Mutating a minibinder against a DUF3887 domain-containing protein

Target, from an Ignavibacteria bacterium (possibly one domain of the protein): MNKFLLVIIVFSVSIFAQSNDERLTESIENLFAVSKQRDYTKVCDLIAYTGSDETRYLSAKLNAKNNYELQQAERIAKKIKAYVDISDSYEITSTDMVKEEDKEFLHAKIEFKSGKQILEVVFKFVEINEVLLLVEID

Starting binder, 88 residues: MGLEDLTPEEIRKLKKIAFVYADMLIKEGMSPEELKTEKGIRSLIFKALGNPDFSPVAKDSDPKYDFMMVILNLIDDPEYKKFLKERE

The site combined a helical stretch of the target, including K78, K79, A82, Y83 and I86, with strand residues in the span from F112 to L119. Binder helix 3 lay against target I86 and the strand residues, while helix 4 and the N-terminus faced the helical stretch. Each trial was made from, and compared with, the best design so far, called the template. All structures and binding effects here were computed, and experiments would be needed to confirm them.

What S43→Q/K64→W did, basically, was reduce predicted binding sharply. Binder S43 in helix 3 had hydrogen-bonded to target Q117, and K64 in helix 4 had grazed target Y83, E120 and D138. The variant could not be placed reliably on the target. Both replacements added bulk and may have crowded the interface, but their effects could not be separated.

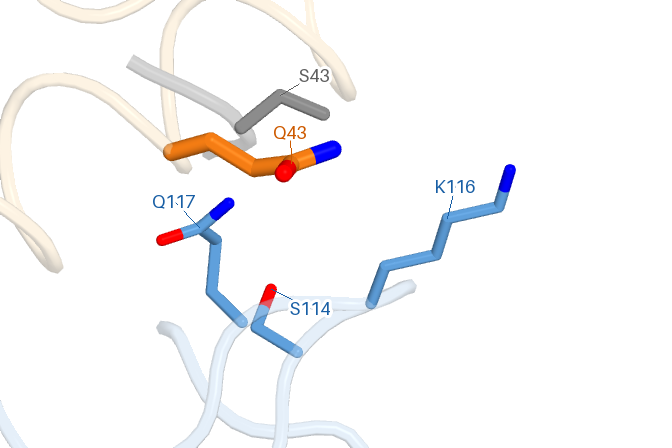
S43→Q near target S114, K116 and Q117, with the old side chain gray, the new one orange and target residues blue, as in all close-ups. Dashes in these pictures mark polar contacts in a single prediction; the text follows the consensus of the predictions, so the two can differ.

The binder was next altered by G2→S/E28→Y/S43→A. Its predicted grip was loosened, and its position became uncertain. Neither G2 in the N-terminal loop nor E28 in helix 1 had made steady contact. Alanine removed the S43 hydroxyl beside target Q117, but the loss could not be assigned to any one mutation.

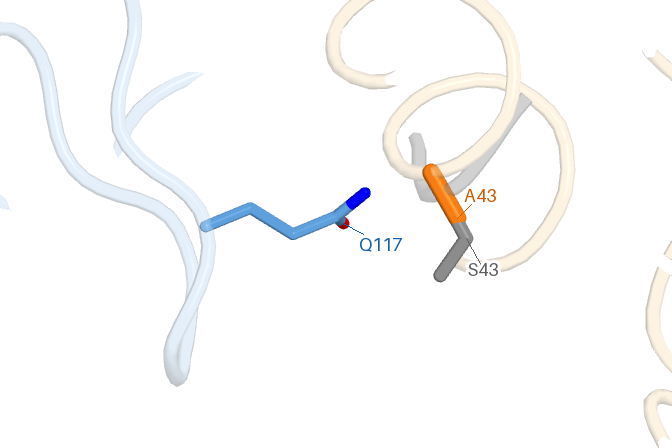
S43→A beside target Q117.

When M1→V was introduced, the predicted verdict was essentially no change. Valine packed against target K78 as methionine had, suggesting that either nonpolar side chain could cover the lysine's hydrocarbon stem. The template was retained.

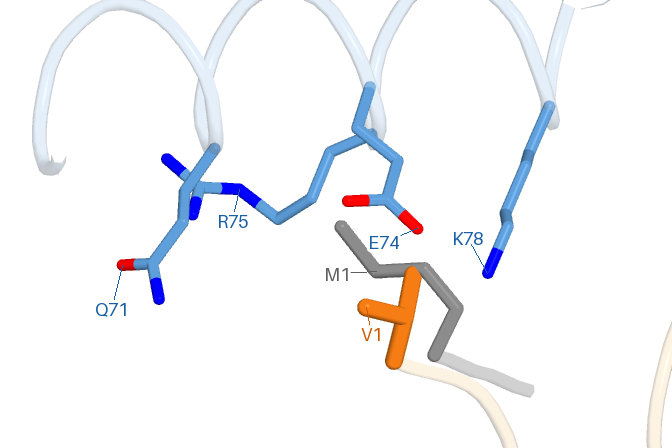
M1→V with target Q71, E74, R75 and K78.

What M1→R/A48→V did was boost predicted binding, and this variant became the template. Arginine gave up the packing on target K78 and only brushed target R75, while position 48 in helix 3 had no steady contact before or after. These contacts did not explain the gain.

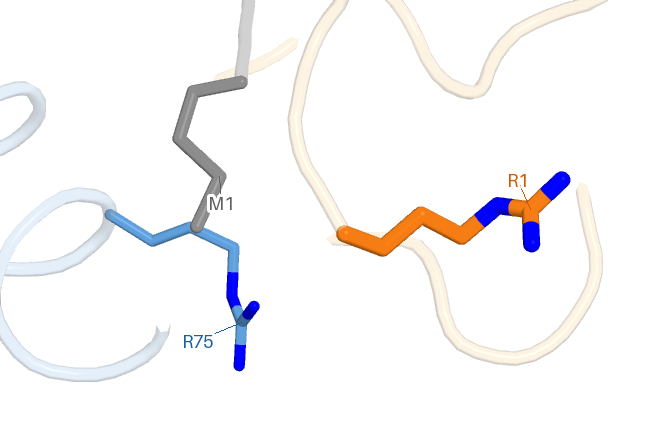
M1→R near target R75, with the earlier binder superimposed on the variant's pose.

The binder was altered by F46→M, which loosened its modelled grip. F46 in helix 3 had bridged target I86 and residues F112, K113, S114, Q117, I118 and L119. Methionine kept much of this and touched target S87, but no longer reached I118 or L119. Binder M68 gained packing on target I86, while S43 lost its backbone hydrogen bond to target Q117. A flexible chain probably filled this broad site less well than a flat ring.

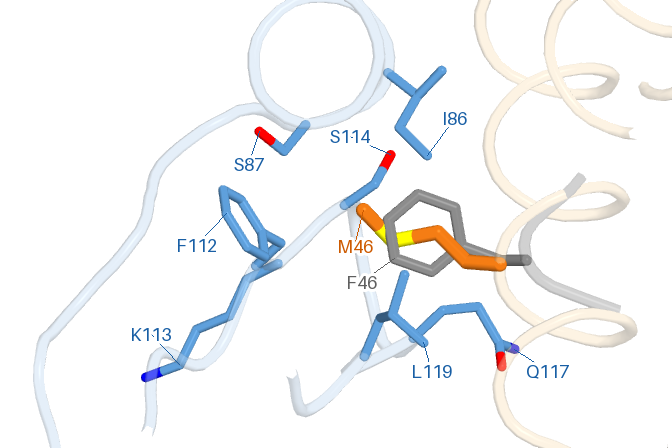
F46→M among target I86, S87, F112, K113, S114, Q117 and L119.

With F46→L, the predicted verdict was severe impairment. No dependable binding pose remained. Leucine is hydrophobic too, but shorter and branched, which suggested that bridging target I86 and the strand residues depended on reach and shape.

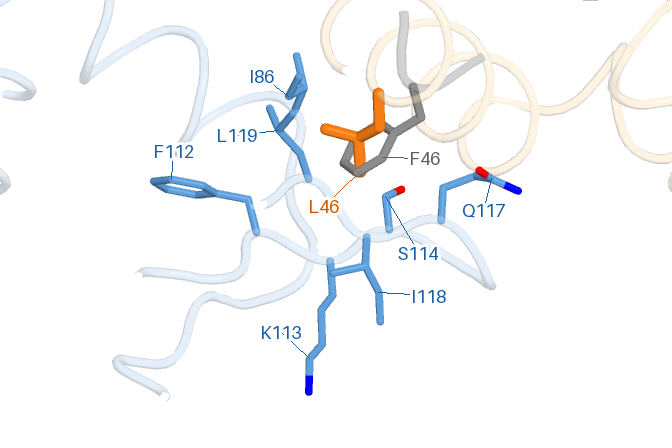
F46→L among target I86, F112, K113, S114, Q117, I118 and L119.

What F46→Y/L49→I/D62→F did was reduce predicted binding. Tyrosine kept the ring's packing and added a hydrogen bond to target S87, and I49 in helix 3 still packed on target L119. In helix 4, however, F62 lost the aspartate's salt bridge and packing with target K79, and Y65 lost contact with target K78. Binder R42 and M68 made new contacts with target I86. The missing charge pair was a plausible cause of the decline, though it was not tested alone.

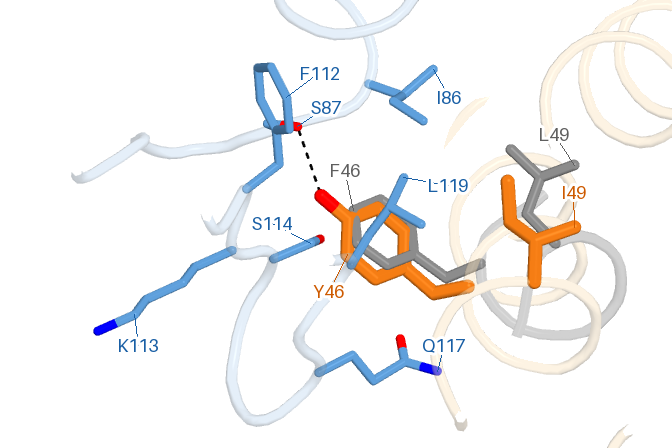
F46→Y/L49→I with target I86, S87, F112, K113, S114, Q117 and L119.

The binder was altered by F46→L/D62→Q/Y65→T. Its predicted grip was greatly loosened, leaving no trustworthy pose. The mutations removed the central ring, the charge paired with target K79, and the helix 4 tyrosine covering target K78 and K79. Since F46→L had been as damaging alone, little could be learned about the other two.

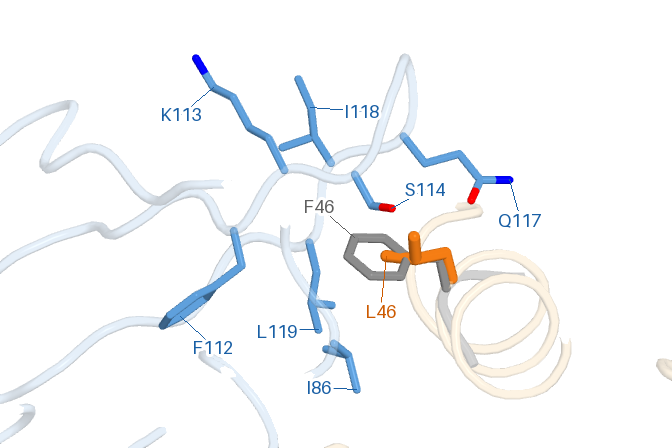
F46→L with target I86, F112, K113, S114, Q117, I118 and L119.

When S43→A was introduced alone, the predicted verdict was improvement, and it was carried forward. In this template, S43 had made only a backbone hydrogen bond to target Q117, which alanine preserved. The hydroxyl thus seemed dispensable, and alanine's preference for helices may have helped. The earlier loss with G2→S/E28→Y/S43→A probably reflected the accompanying mutations or the different template.

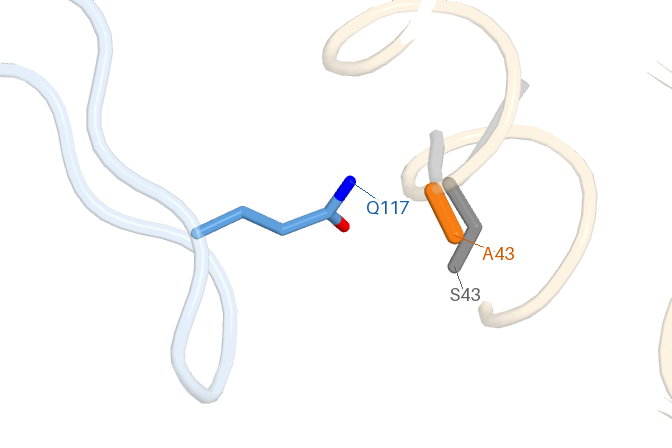
S43→A next to target Q117.

What Y65→N did, basically, was cut predicted binding steeply, with no credible placement on the target. The tyrosine had rested against target K78 and K79. Lysines offer long hydrocarbon stems as well as charge, and a short, polar asparagine presumably could not cover them as the ring had.

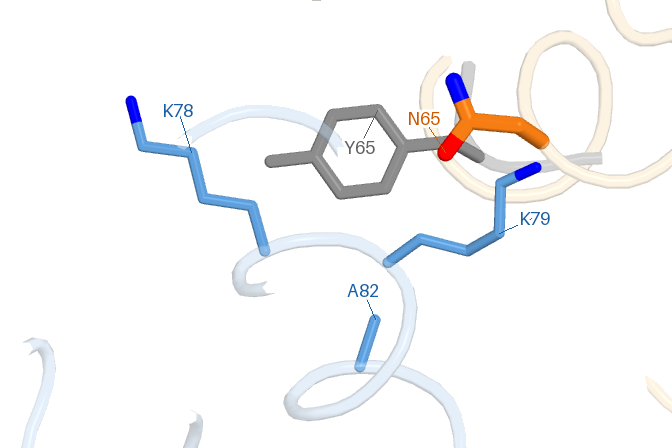
Y65→N facing target K78, K79 and A82.

The binder was altered by K47→L/L49→T/K64→M. Its modelled grip became much weaker and its pose unreliable. Binder K47 in helix 3 had only skimmed target Q117, and K64 had skimmed target Y83 and D138, whereas L49 had packed on target L119. Putting a smaller, polar threonine at that hydrophobic contact may have been costly, but losing the lysines could also have mattered.

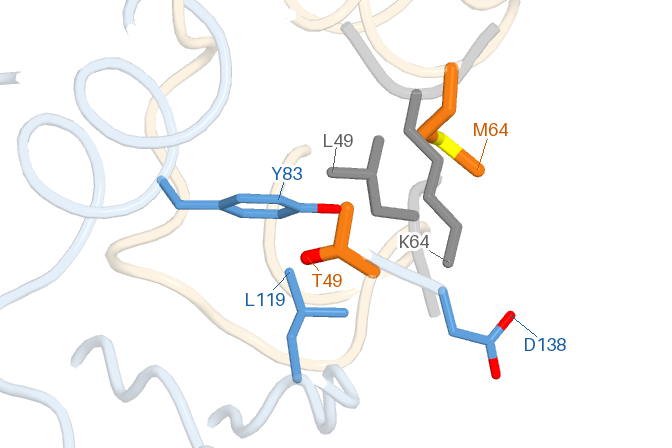
L49→T/K64→M near target Y83, L119 and D138, with the variant superimposed on the template's pose.

With R42→M/K47→V, the predicted verdict was heavy impairment, and the complex could not be modelled with confidence. In the template, R42 in helix 3 had hydrogen-bonded to the backbone of target D85, packed on I86 and formed a salt bridge with D88. Methionine could supply neither polar interaction. That was a likely cost, although valine, which suits helices poorly, may have contributed at position 47.

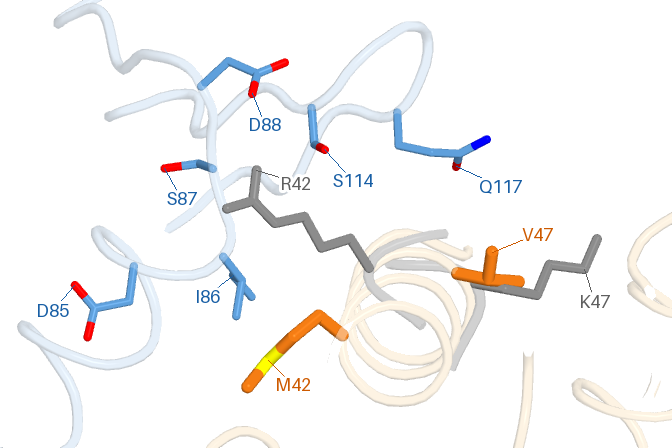
R42→M/K47→V with target D85, I86, S87, D88, S114 and Q117.

What K64→R/M68→K did was lower predicted binding drastically, leaving the pose unresolved. Arginine preserved the charge at a marginal contact, but M68 in helix 4 had packed on target A82 and Y83. Placing a charge against that largely nonpolar patch seemed the likelier problem, though the pair was not separated.

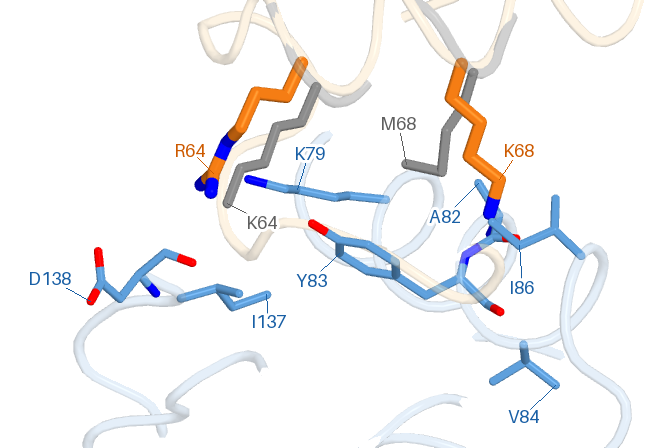
K64→R/M68→K near target K79, A82, Y83, V84, I86, I137 and D138, with the variant superimposed on the template's pose.

The binder was altered by R1→M/M24→K/P63→Q. Its predicted grip was greatly tightened, and this became the template. The restored M1 packed on target R75 and K79, where arginine had merely brushed R75. Positions 24 in helix 1 and 63 in helix 4 had no steady contact before or after. Nearby, binder S61 gained packing and a hydrogen bond with target K79, plus a hydrogen bond to the backbone of target I137. Binder R42 lost its salt bridge to target D88, and D62 lost its packing on target K79 but kept the charge pair. Removing proline may have let the start of helix 4 settle against the target, but no mutation could be credited individually.

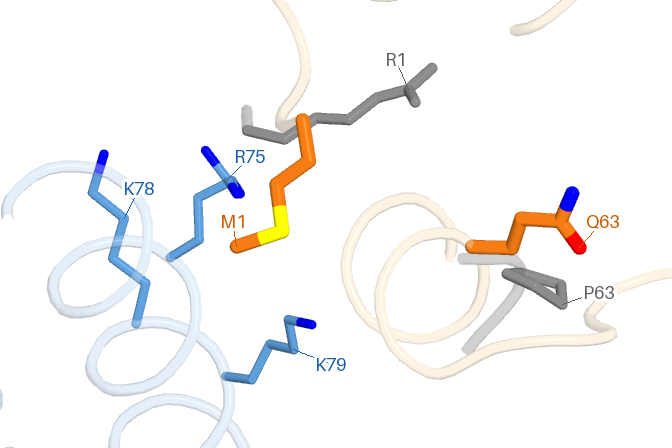
R1→M/P63→Q with target R75, K78 and K79, and the earlier binder superimposed on the variant's pose.

When S55→T was introduced, the predicted verdict was no appreciable change. Neither residue at this loop position made steady contact with the target, consistent with the small effect. The template stayed as it was.

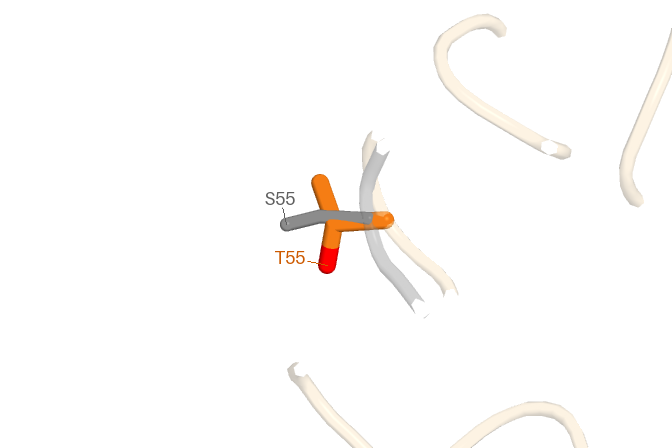
S55→T, with no target residue close enough to be drawn.

What M1→Q/F46→H/M68→V did was reduce predicted binding substantially, and no convincing pose emerged. Glutamine made the contact with target R75 and K79 more polar, histidine put a smaller, polar ring at the central site, and valine shortened the reach toward target A82 and Y83. Given the other results at position 46, histidine was a plausible contributor, but it was not isolated.

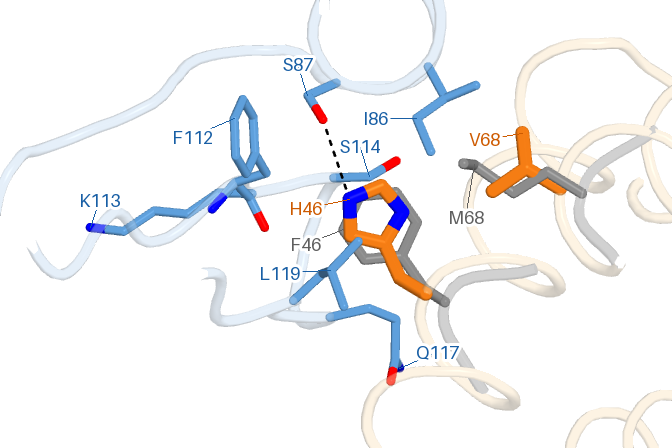
F46→H/M68→V with target I86, S87, F112, K113, S114, Q117 and L119.

The best design carried M24→K/S43→A/A48→V/P63→Q, with position 1 back to methionine. It had a confidently modelled interface and was predicted to bind far better than the start.

Final binder: MGLEDLTPEEIRKLKKIAFVYADKLIKEGMSPEELKTEKGIRALIFKVLGNPDFSPVAKDSDQKYDFMMVILNLIDDPEYKKFLKERE

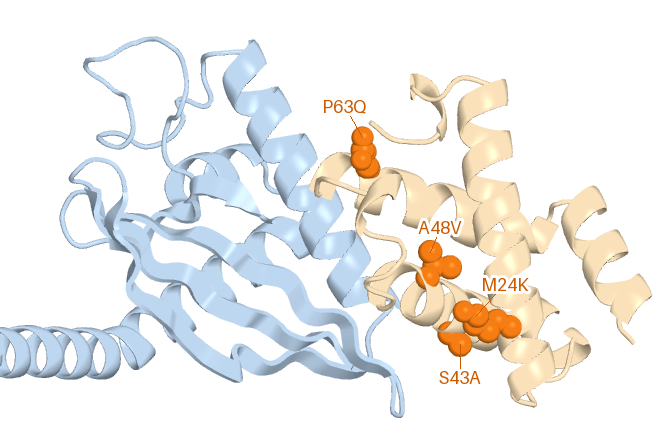
The final complex, with the target pale blue, the binder pale orange and side chains that differ from the start as orange spheres.

The predictions favored aromatic side chains at two binder positions: F46 between target I86 and the strand residues, and Y65 over target K78, K79 and A82. Single mutations supported both, arguing against methionine or leucine at 46 and asparagine at 65. They also favored alanine over serine at 43, where the backbone supplied the bond to target Q117.

On less direct evidence, the predictions favored hydrophobic I45, L49 and M68 against target I86, L119 and A82/Y83, respectively. Polar support came from R42 at the backbone of target D85, acidic D62 at target K79, and S61 at target K79 and I137. Position 1 was more tolerant, and V48, K24 and Q63 accompanied gains without steady contacts of their own. Combinations that added bulk at 43 and 64, removed the charge at 42 or 62, or put polar residues at 49 or 68 were predicted to bind worse and appeared best avoided.